We start with a nanobody designed against a YcfA-like protein. Every structure and outcome here is a model's prediction, and none has been checked by experiment.

Here is the target: MSNIPAVTGKKMISALKKAGFIVARVKGSHHFLIHSDGRRTVIPVHGKETIGKGLFAQILRDCELTVNEFIDLL

And here is the starting nanobody, numbered sequentially rather than by an antibody scheme: EVQLVESGGGVVQPGGSLRLSCAASGFTVENTILYWYRQAAGIERELIARIGSFGRTDYVDSVKGRFTISRDNSENTMYLQMNSLRAEDTGLYYCAKNQAIDWDIYITIWGQGTLVTVSS

Structure prediction before any mutation:
């Protein structure tokens, strides 16, 4: 069973920083995150809007995290 | 400087066990994806085990159930426990990580390797 959390881009970035990601650059709303081990992803930040389910899944694939692992970072 | 140093290789009989160590410096093993590779004579390096950020592990079929990858964050060291060793496991064992050097450019950091010989 998957309980995908409703998270904003800002909250998602905060969680990924706990997993060792850093913001490498920002262009418009797009925040470009990189890990020293070569993983990378792009997270849009739109105030209080939550990340859509499809994009959320793609971000977790980019980060090689399961939903449960991500939830532990919240 | 990012470095990986393998140790623990040696000569063992079939059915024996060895524990390999991969001491890391210049980065923390915590939250880092790490790999073990091996290379038999005349063959390209083969990925055999992977440990993810949260400790999730993956193995190639030929080592499943016999090898266990793990890490100790307090010692900044990754391990490979090898049990039920076979002659086909003979080779040079490397730990590895990818290292980002720019947004879309990375290199692979390798240790120098530690030799495992399985012979009667």
């Amino acid at each position: 069973m998957s309980n995908i959390p409703a998270v904003t881009g800002k909250k998602m970035i905060s969680a990924l920083k706990k997993a060792g990601f850093i913001v490498a650059r920002v262009k418009g709303s797009h925040h470009f995150l990189i890990h020293s081990d070569g993983r990378r992803t792009v997270i849009p930040v739109h105030g209080k809007e939550t990340i859509g389910k499809g994009l959320f899944a793609q971000i977790l694939r980019d980060c090689e995290l399961t939903v449960n692992e991500f939830i532990d970072l919240l | 400087e990012v470095q990986l140093v393998e140790s623990g290789g040696g000569v063992v009989q079939p059915g024996g066990s060895l524990r390999l160590s991969c001491a890391a410096s210049g980065f923390t093993v915590e939250n880092t994806i790490l790999y073990w590779y091996r290379q038999a004579a005349g063959i390209e390096r083969e990925l055999i085990a992977r440990i993810g950020s949260f400790g999730r592990t993956d193995y190639v079929d030929s080592v499943k159930g016999r090898f266990t990858i793990s890490r100790d964050n307090s010692e900044n060291t990754m391990y490979l426990q090898m049990n039920s060793l076979r002659a086909e496991d003979t080779g040079l064992y490397y730990c590895a990580k990818n290292q980002a050097i720019d947004w879309d450019i990375y290199i692979t950091i390798w240790g120098q390797g530690t030799l495992v010989t399985v012979s009667s």

All three binding loops meet the target. In CDR1, Asn31 and Ile33 use their backbones to hydrogen-bond to the target's His35, Asp37 and Arg39. In CDR2, Ser53 also bonds to Arg39, Arg50 and Arg56 form salt bridges with the target's Glu64 and Glu69, and Phe54 covers a largely hydrophobic patch. In CDR3, Ala100 and Trp103 lie against the target's strands.

## Ala100→Gln

Our first variant, Ala100→Gln in CDR3, scores below the starting design. Alanine nestles against the target's Ile34 and Ser36, sharing a backbone-to-backbone hydrogen bond with the latter. With glutamine, the model cannot place the nanobody reliably. Backbones this close may leave little room for a longer side chain, and alanine stays.

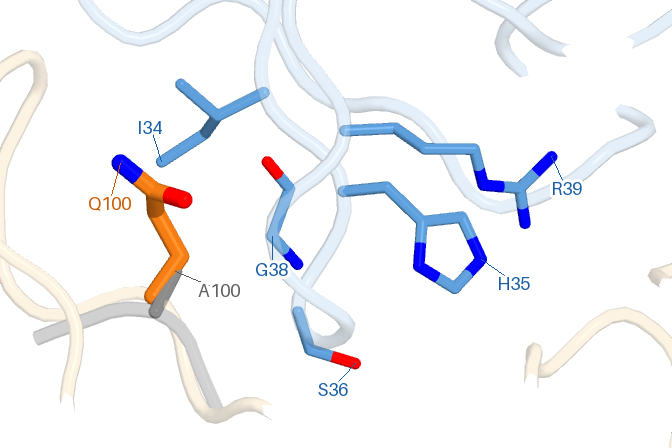
Ala100→Gln near Ile34 and Ser36, with the old side chain gray, the new one orange and target residues blue. In every panel, a dashed line is a polar contact in that particular model; the text counts only contacts that most of the models share.

## Ile33→Glu/Phe54→Lys

With Ile33→Glu/Phe54→Lys, predicted affinity falls sharply. Ile33 normally rests against the target's Asp37, Arg39 and Glu64, and Phe54 against its Leu65, Glu69 and Leu73. The variant has no dependable pose. Both mutations put charge where there was nonpolar packing, a plausible cost, but we cannot divide the blame.

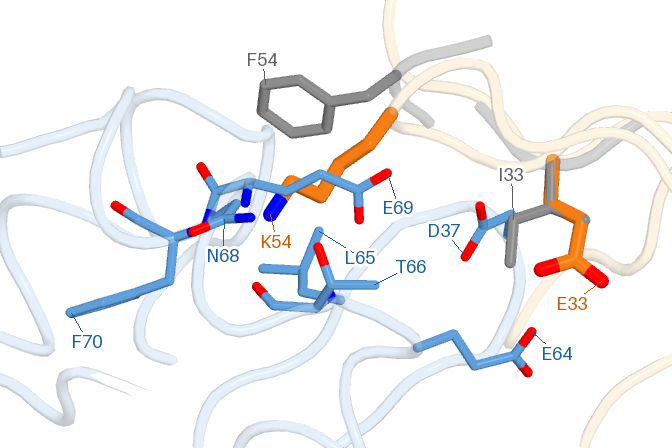
Ile33→Glu/Phe54→Lys laid onto the earlier pose, near target Asp37, Glu64, Leu65 and Glu69.

## Ile33→Tyr

Ile33→Tyr underperforms the starting design in silico. Again the binding geometry is uncertain, so we have no new contacts to read. Perhaps the space among the target's Asp37, Arg39 and Glu64 fits a compact, branched side chain better than a broad ring.

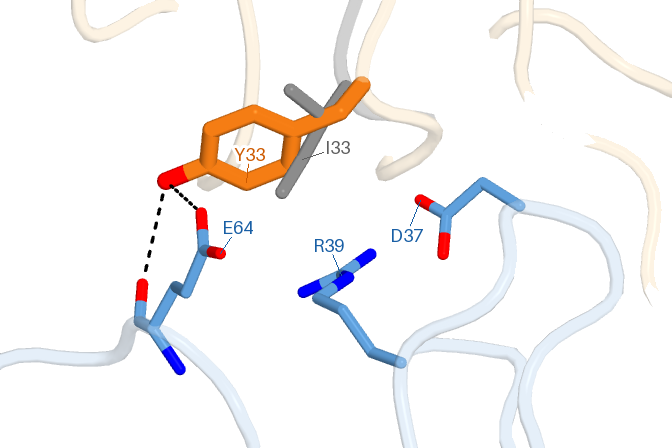
Ile33→Tyr beside target Asp37, Arg39 and Glu64.

## Tyr106→Thr

Back in CDR3, Tyr106→Thr is predicted to strengthen binding greatly. The tyrosine had no consistent contact with the target, whereas threonine hydrogen-bonds to the target's Arg40.

Notice that the effect spreads. The binder's Asp102 gains a backbone hydrogen bond to Arg40, its Arg56 settles against target Thr66, and its Trp103 trades target Val42 for Leu33, although its Ile33 stops packing against Asp37. A small polar side chain may let CDR3 sit more snugly along the strand. This variant becomes the running best.

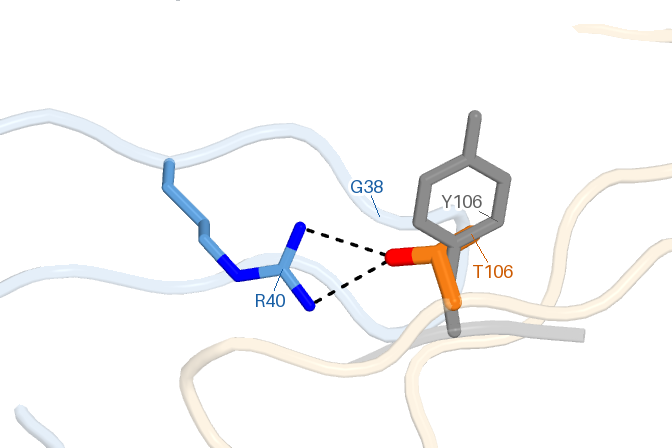
Tyr106→Thr with target Gly38 and Arg40.

## Asn31→Tyr/Trp103→Tyr

Add Asn31→Tyr/Trp103→Tyr, and predicted affinity rises. Tyr31 does what asparagine did, leaning on the target's Ala19 while its backbone bonds to His35 and Arg39. Tyr103 keeps the backbone bond to target Arg40 but here packs only against Ile34, where tryptophan also covered Phe32, Leu33 and Arg40.

These contacts don't explain the gain, and neither mutation is tested alone. We carry both forward in the running best.

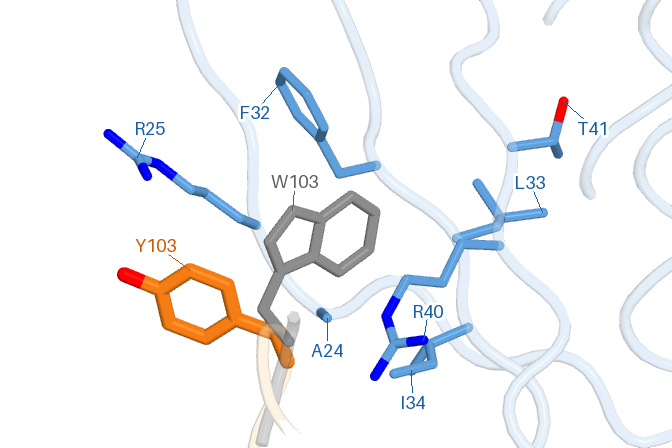
Trp103→Tyr among target Phe32, Leu33, Ile34 and Arg40.

## Tyr31→Glu

Tyr31→Glu scores far below the running best. The packing against target Ala19 and the backbone bonds to His35 and Arg39 dwindle to glancing contacts, and no salt bridge forms with the target's nearby Lys18. Glutamate may prefer water to this surface and pull the CDR1 backbone away with it.

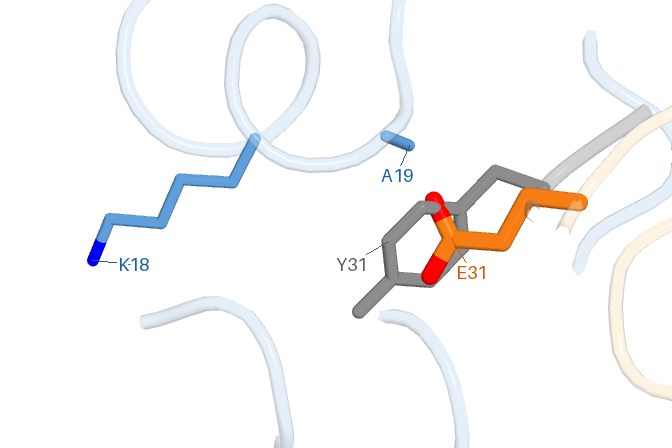
Tyr31→Glu next to target Lys18 and Ala19.

## Lys97→Ser/Asn98→Phe

At the base of CDR3, Lys97→Ser/Asn98→Phe is predicted to be strongly deleterious. Both original residues only graze the target's Ser36 and Asp37. Afterwards, Ser97 makes no lasting contact, and Phe98 merely brushes those residues and Gly38. Such small differences don't account for the loss. The original pair might support the loop's shape, and we keep it.

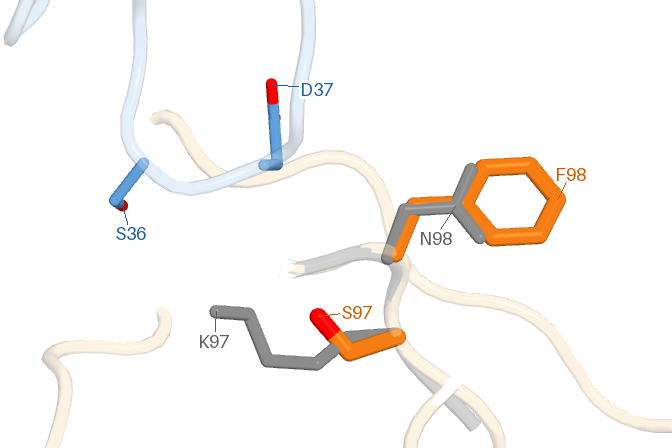
Lys97→Ser/Asn98→Phe near target Ser36 and Asp37.

## Ser53→Tyr

In CDR2, Ser53→Tyr underperforms in silico by a wide margin. Serine's hydroxyl hydrogen-bonds to the target's Arg39, and with tyrosine no convincing complex emerges. Tyrosine has a hydroxyl too, but carries it at the far end of a ring, probably overshooting the arginine and crowding the site.

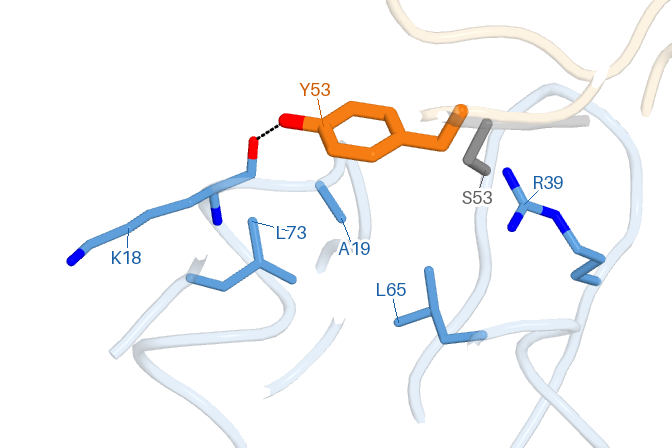
Ser53→Tyr amid target Ala19, Arg39, Leu65 and Leu73.

## Phe54→Tyr

Phe54→Tyr adds just a hydroxyl, and predicted affinity falls steeply. The ring still lies against the target's Leu65 and Glu69 but loses Leu73. A likely reading is that a polar group pays to shed its water beside leucines, whose side chains offer no hydrogen bond in return.

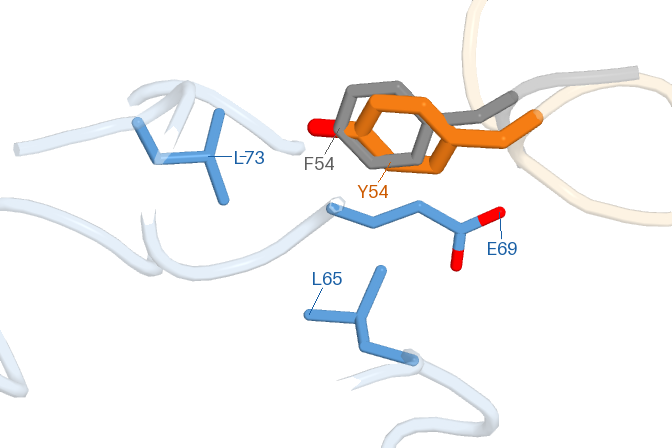
Phe54→Tyr with target Leu65, Glu69 and Leu73.

## Gln99→Leu

Gln99→Leu, in CDR3, is predicted to weaken binding. Glutamine skims the target's Ser36, and leucine skims Ser36 and Asp37. The binder's Lys97 even gains a hydrogen bond to the Ser36 backbone, so the contacts leave the loss unexplained. Possibly this polar loop is a poor neighbor for leucine.

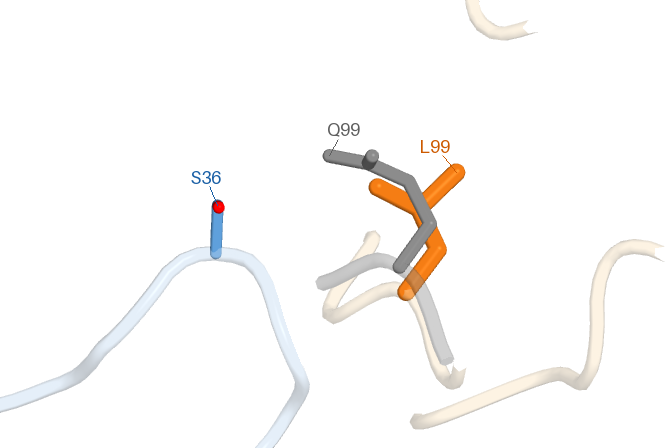
Gln99→Leu beside target Ser36.

## Phe54→Leu

Phe54→Leu outperforms the running best in silico and takes its place. Leucine keeps the packing against Glu69 and Leu73 on the target's helix while giving up Leu65. So this position does not need an aromatic ring. Taken with the tyrosine result, that suggests the patch prefers a wholly nonpolar side chain that reaches Leu73, with the smaller leucine perhaps fitting more easily.

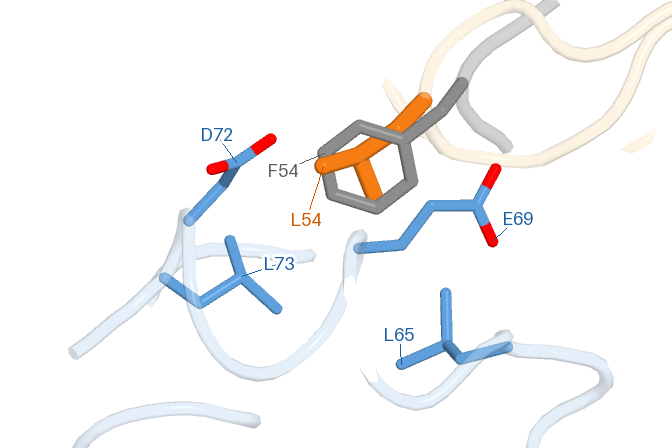
Phe54→Leu with target Leu65, Glu69, Asp72 and Leu73.

## Arg56→Asn

Further along CDR2, Arg56→Asn scores below the new running best. Arginine hydrogen-bonds to the backbone of the target's Glu64, lies along Thr66 and forms a salt bridge with Glu69. Asparagine makes only faint contact with Thr66 and Glu69, apparently lacking both the reach and the charge for the job.

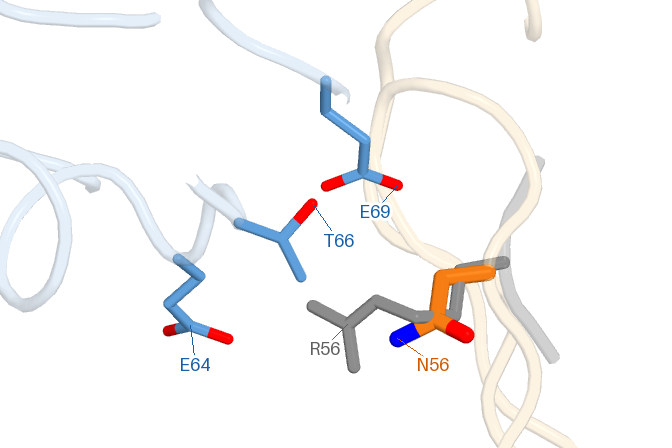
Arg56→Asn near target Glu64, Thr66 and Glu69.

## Arg56→Asp

Arg56→Asp is predicted to weaken binding severely. Arginine's interactions disappear, and a negative charge now sits close to the target's Glu69. Aspartate and asparagine are nearly the same size, so repulsion is the likely reason this loss is larger.

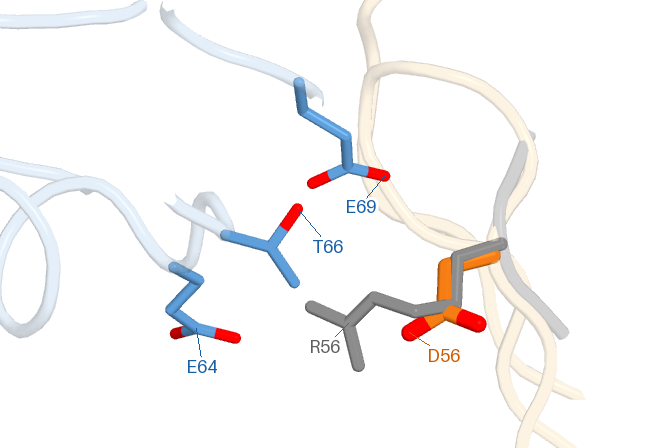
Arg56→Asp near target Glu64, Thr66 and Glu69.

## Ile33→Lys/Asp104→Tyr

With Ile33→Lys/Asp104→Tyr, predicted affinity falls a long way. Lys33 keeps the backbone bond to the target's Asp37 and gains a salt bridge with Glu64, but also brings its positive charge close to Arg39. In CDR3, Asp104 scarcely met target Arg40, while Tyr104 hydrogen-bonds to target Arg25. The binder's Leu54 also picks up Leu65.

Added contacts, then, are no guarantee. Repulsion from Arg39 may outweigh them, though we cannot rule out a cost from Tyr104.

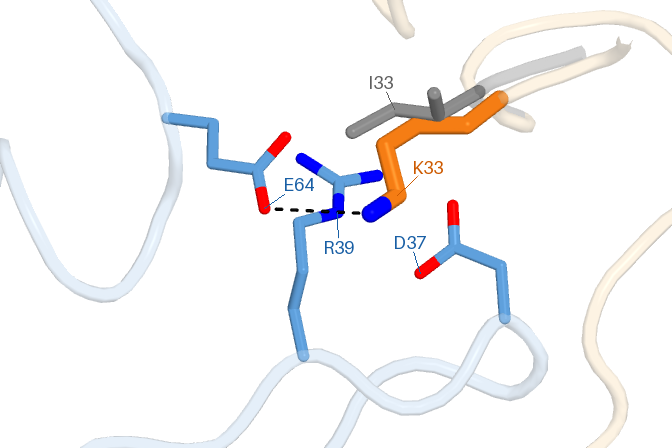
Ile33→Lys among target Asp37, Arg39 and Glu64.

## Arg56→Lys/Asp102→Glu

Arg56→Lys/Asp102→Glu preserves both charges and is predicted to be deleterious. Lys56 still rests on the target's Thr66 but loses the Glu64 hydrogen bond and the Glu69 salt bridge. Glu102 loses the backbone bond to target Arg40, only brushing it and Ile34. Either mutation could be responsible, but the pair suggests that geometry matters as well as charge.

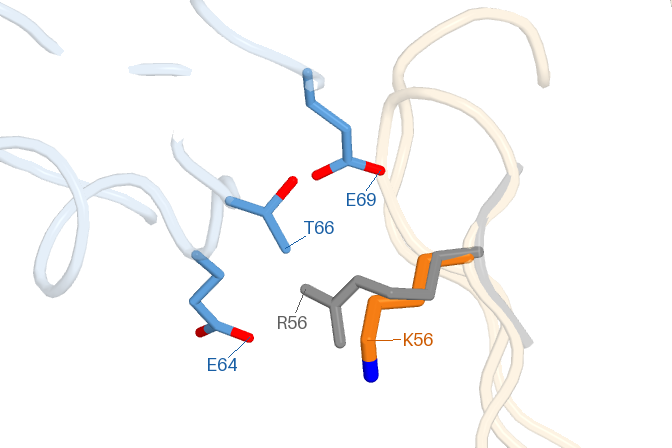
Arg56→Lys beside target Glu64, Thr66 and Glu69.

## Tyr31→Lys

Tyr31→Lys scores far below the running best. Lysine retains the contacts with target Ala19, His35 and Arg39, and adds packing against Lys18 and a hydrogen bond to its backbone. The binder's Leu54 again gains Leu65. Nothing there explains the drop. Since glutamate also fared poorly, this position may simply favor an uncharged residue.

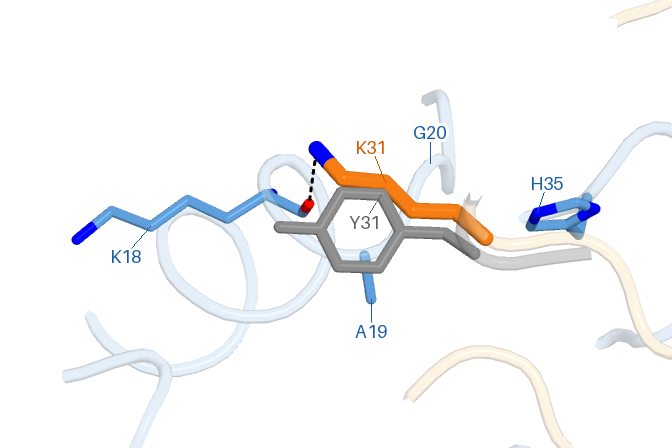
Tyr31→Lys with target Lys18, Ala19, Gly20 and His35.

## The overall best, and what this target wants

The best design of the series carries Asn31→Tyr/Phe54→Leu/Trp103→Tyr/Tyr106→Thr. It scores far above the start, and its interface is modelled with confidence.

Here is its sequence: EVQLVESGGGVVQPGGSLRLSCAASGFTVEYTILYWYRQAAGIERELIARIGSLGRTDYVDSVKGRFTISRDNSENTMYLQMNSLRAEDTGLYYCAKNQAIDYDITITIWGQGTLVTVSS

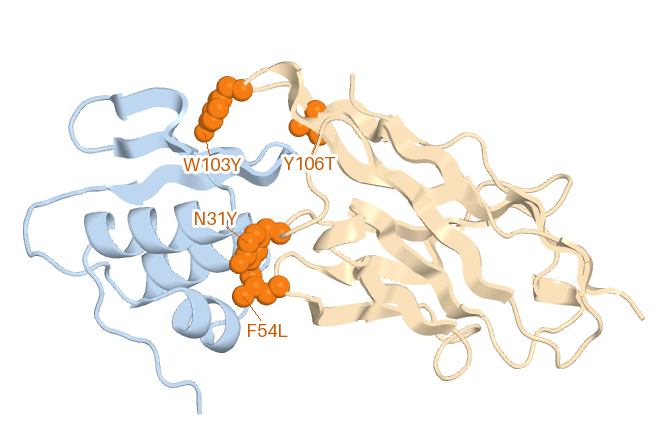
The whole final complex, with the target pale blue, the binder pale orange and side chains that differ from the start as orange spheres.

So what do the predictions favor? First, a CDR3 lying close along the target's Ser36 and Arg40. In the final model, Gln99 and the small Ala100 hydrogen-bond to Ser36, while Thr106 and the backbones of Asp102, Tyr103 and Ile105 bond to Arg40. Tyr103 now packs against target Ala24 and Phe32. A small hydrogen-bonding residue at 106 gives the clearest single gain.

Second, they favor uncharged CDR1 side chains, tyrosine at 31 and a compact isoleucine at 33, with the backbone bonding to target His35, Asp37 and Arg39.

Third, they favor a CDR2 matched to a mixed surface: a small serine at 53 for the target's Arg39, a nonpolar leucine at 54 for its Leu73, and arginines at 50 and 56 for its Glu64 and Glu69, although position 50 is never varied.

And they argue against bulk at binder positions 33, 53 and 100, charge at 31 and probably 33, polarity at 54, and above all at 56, an acid in place of the arginine.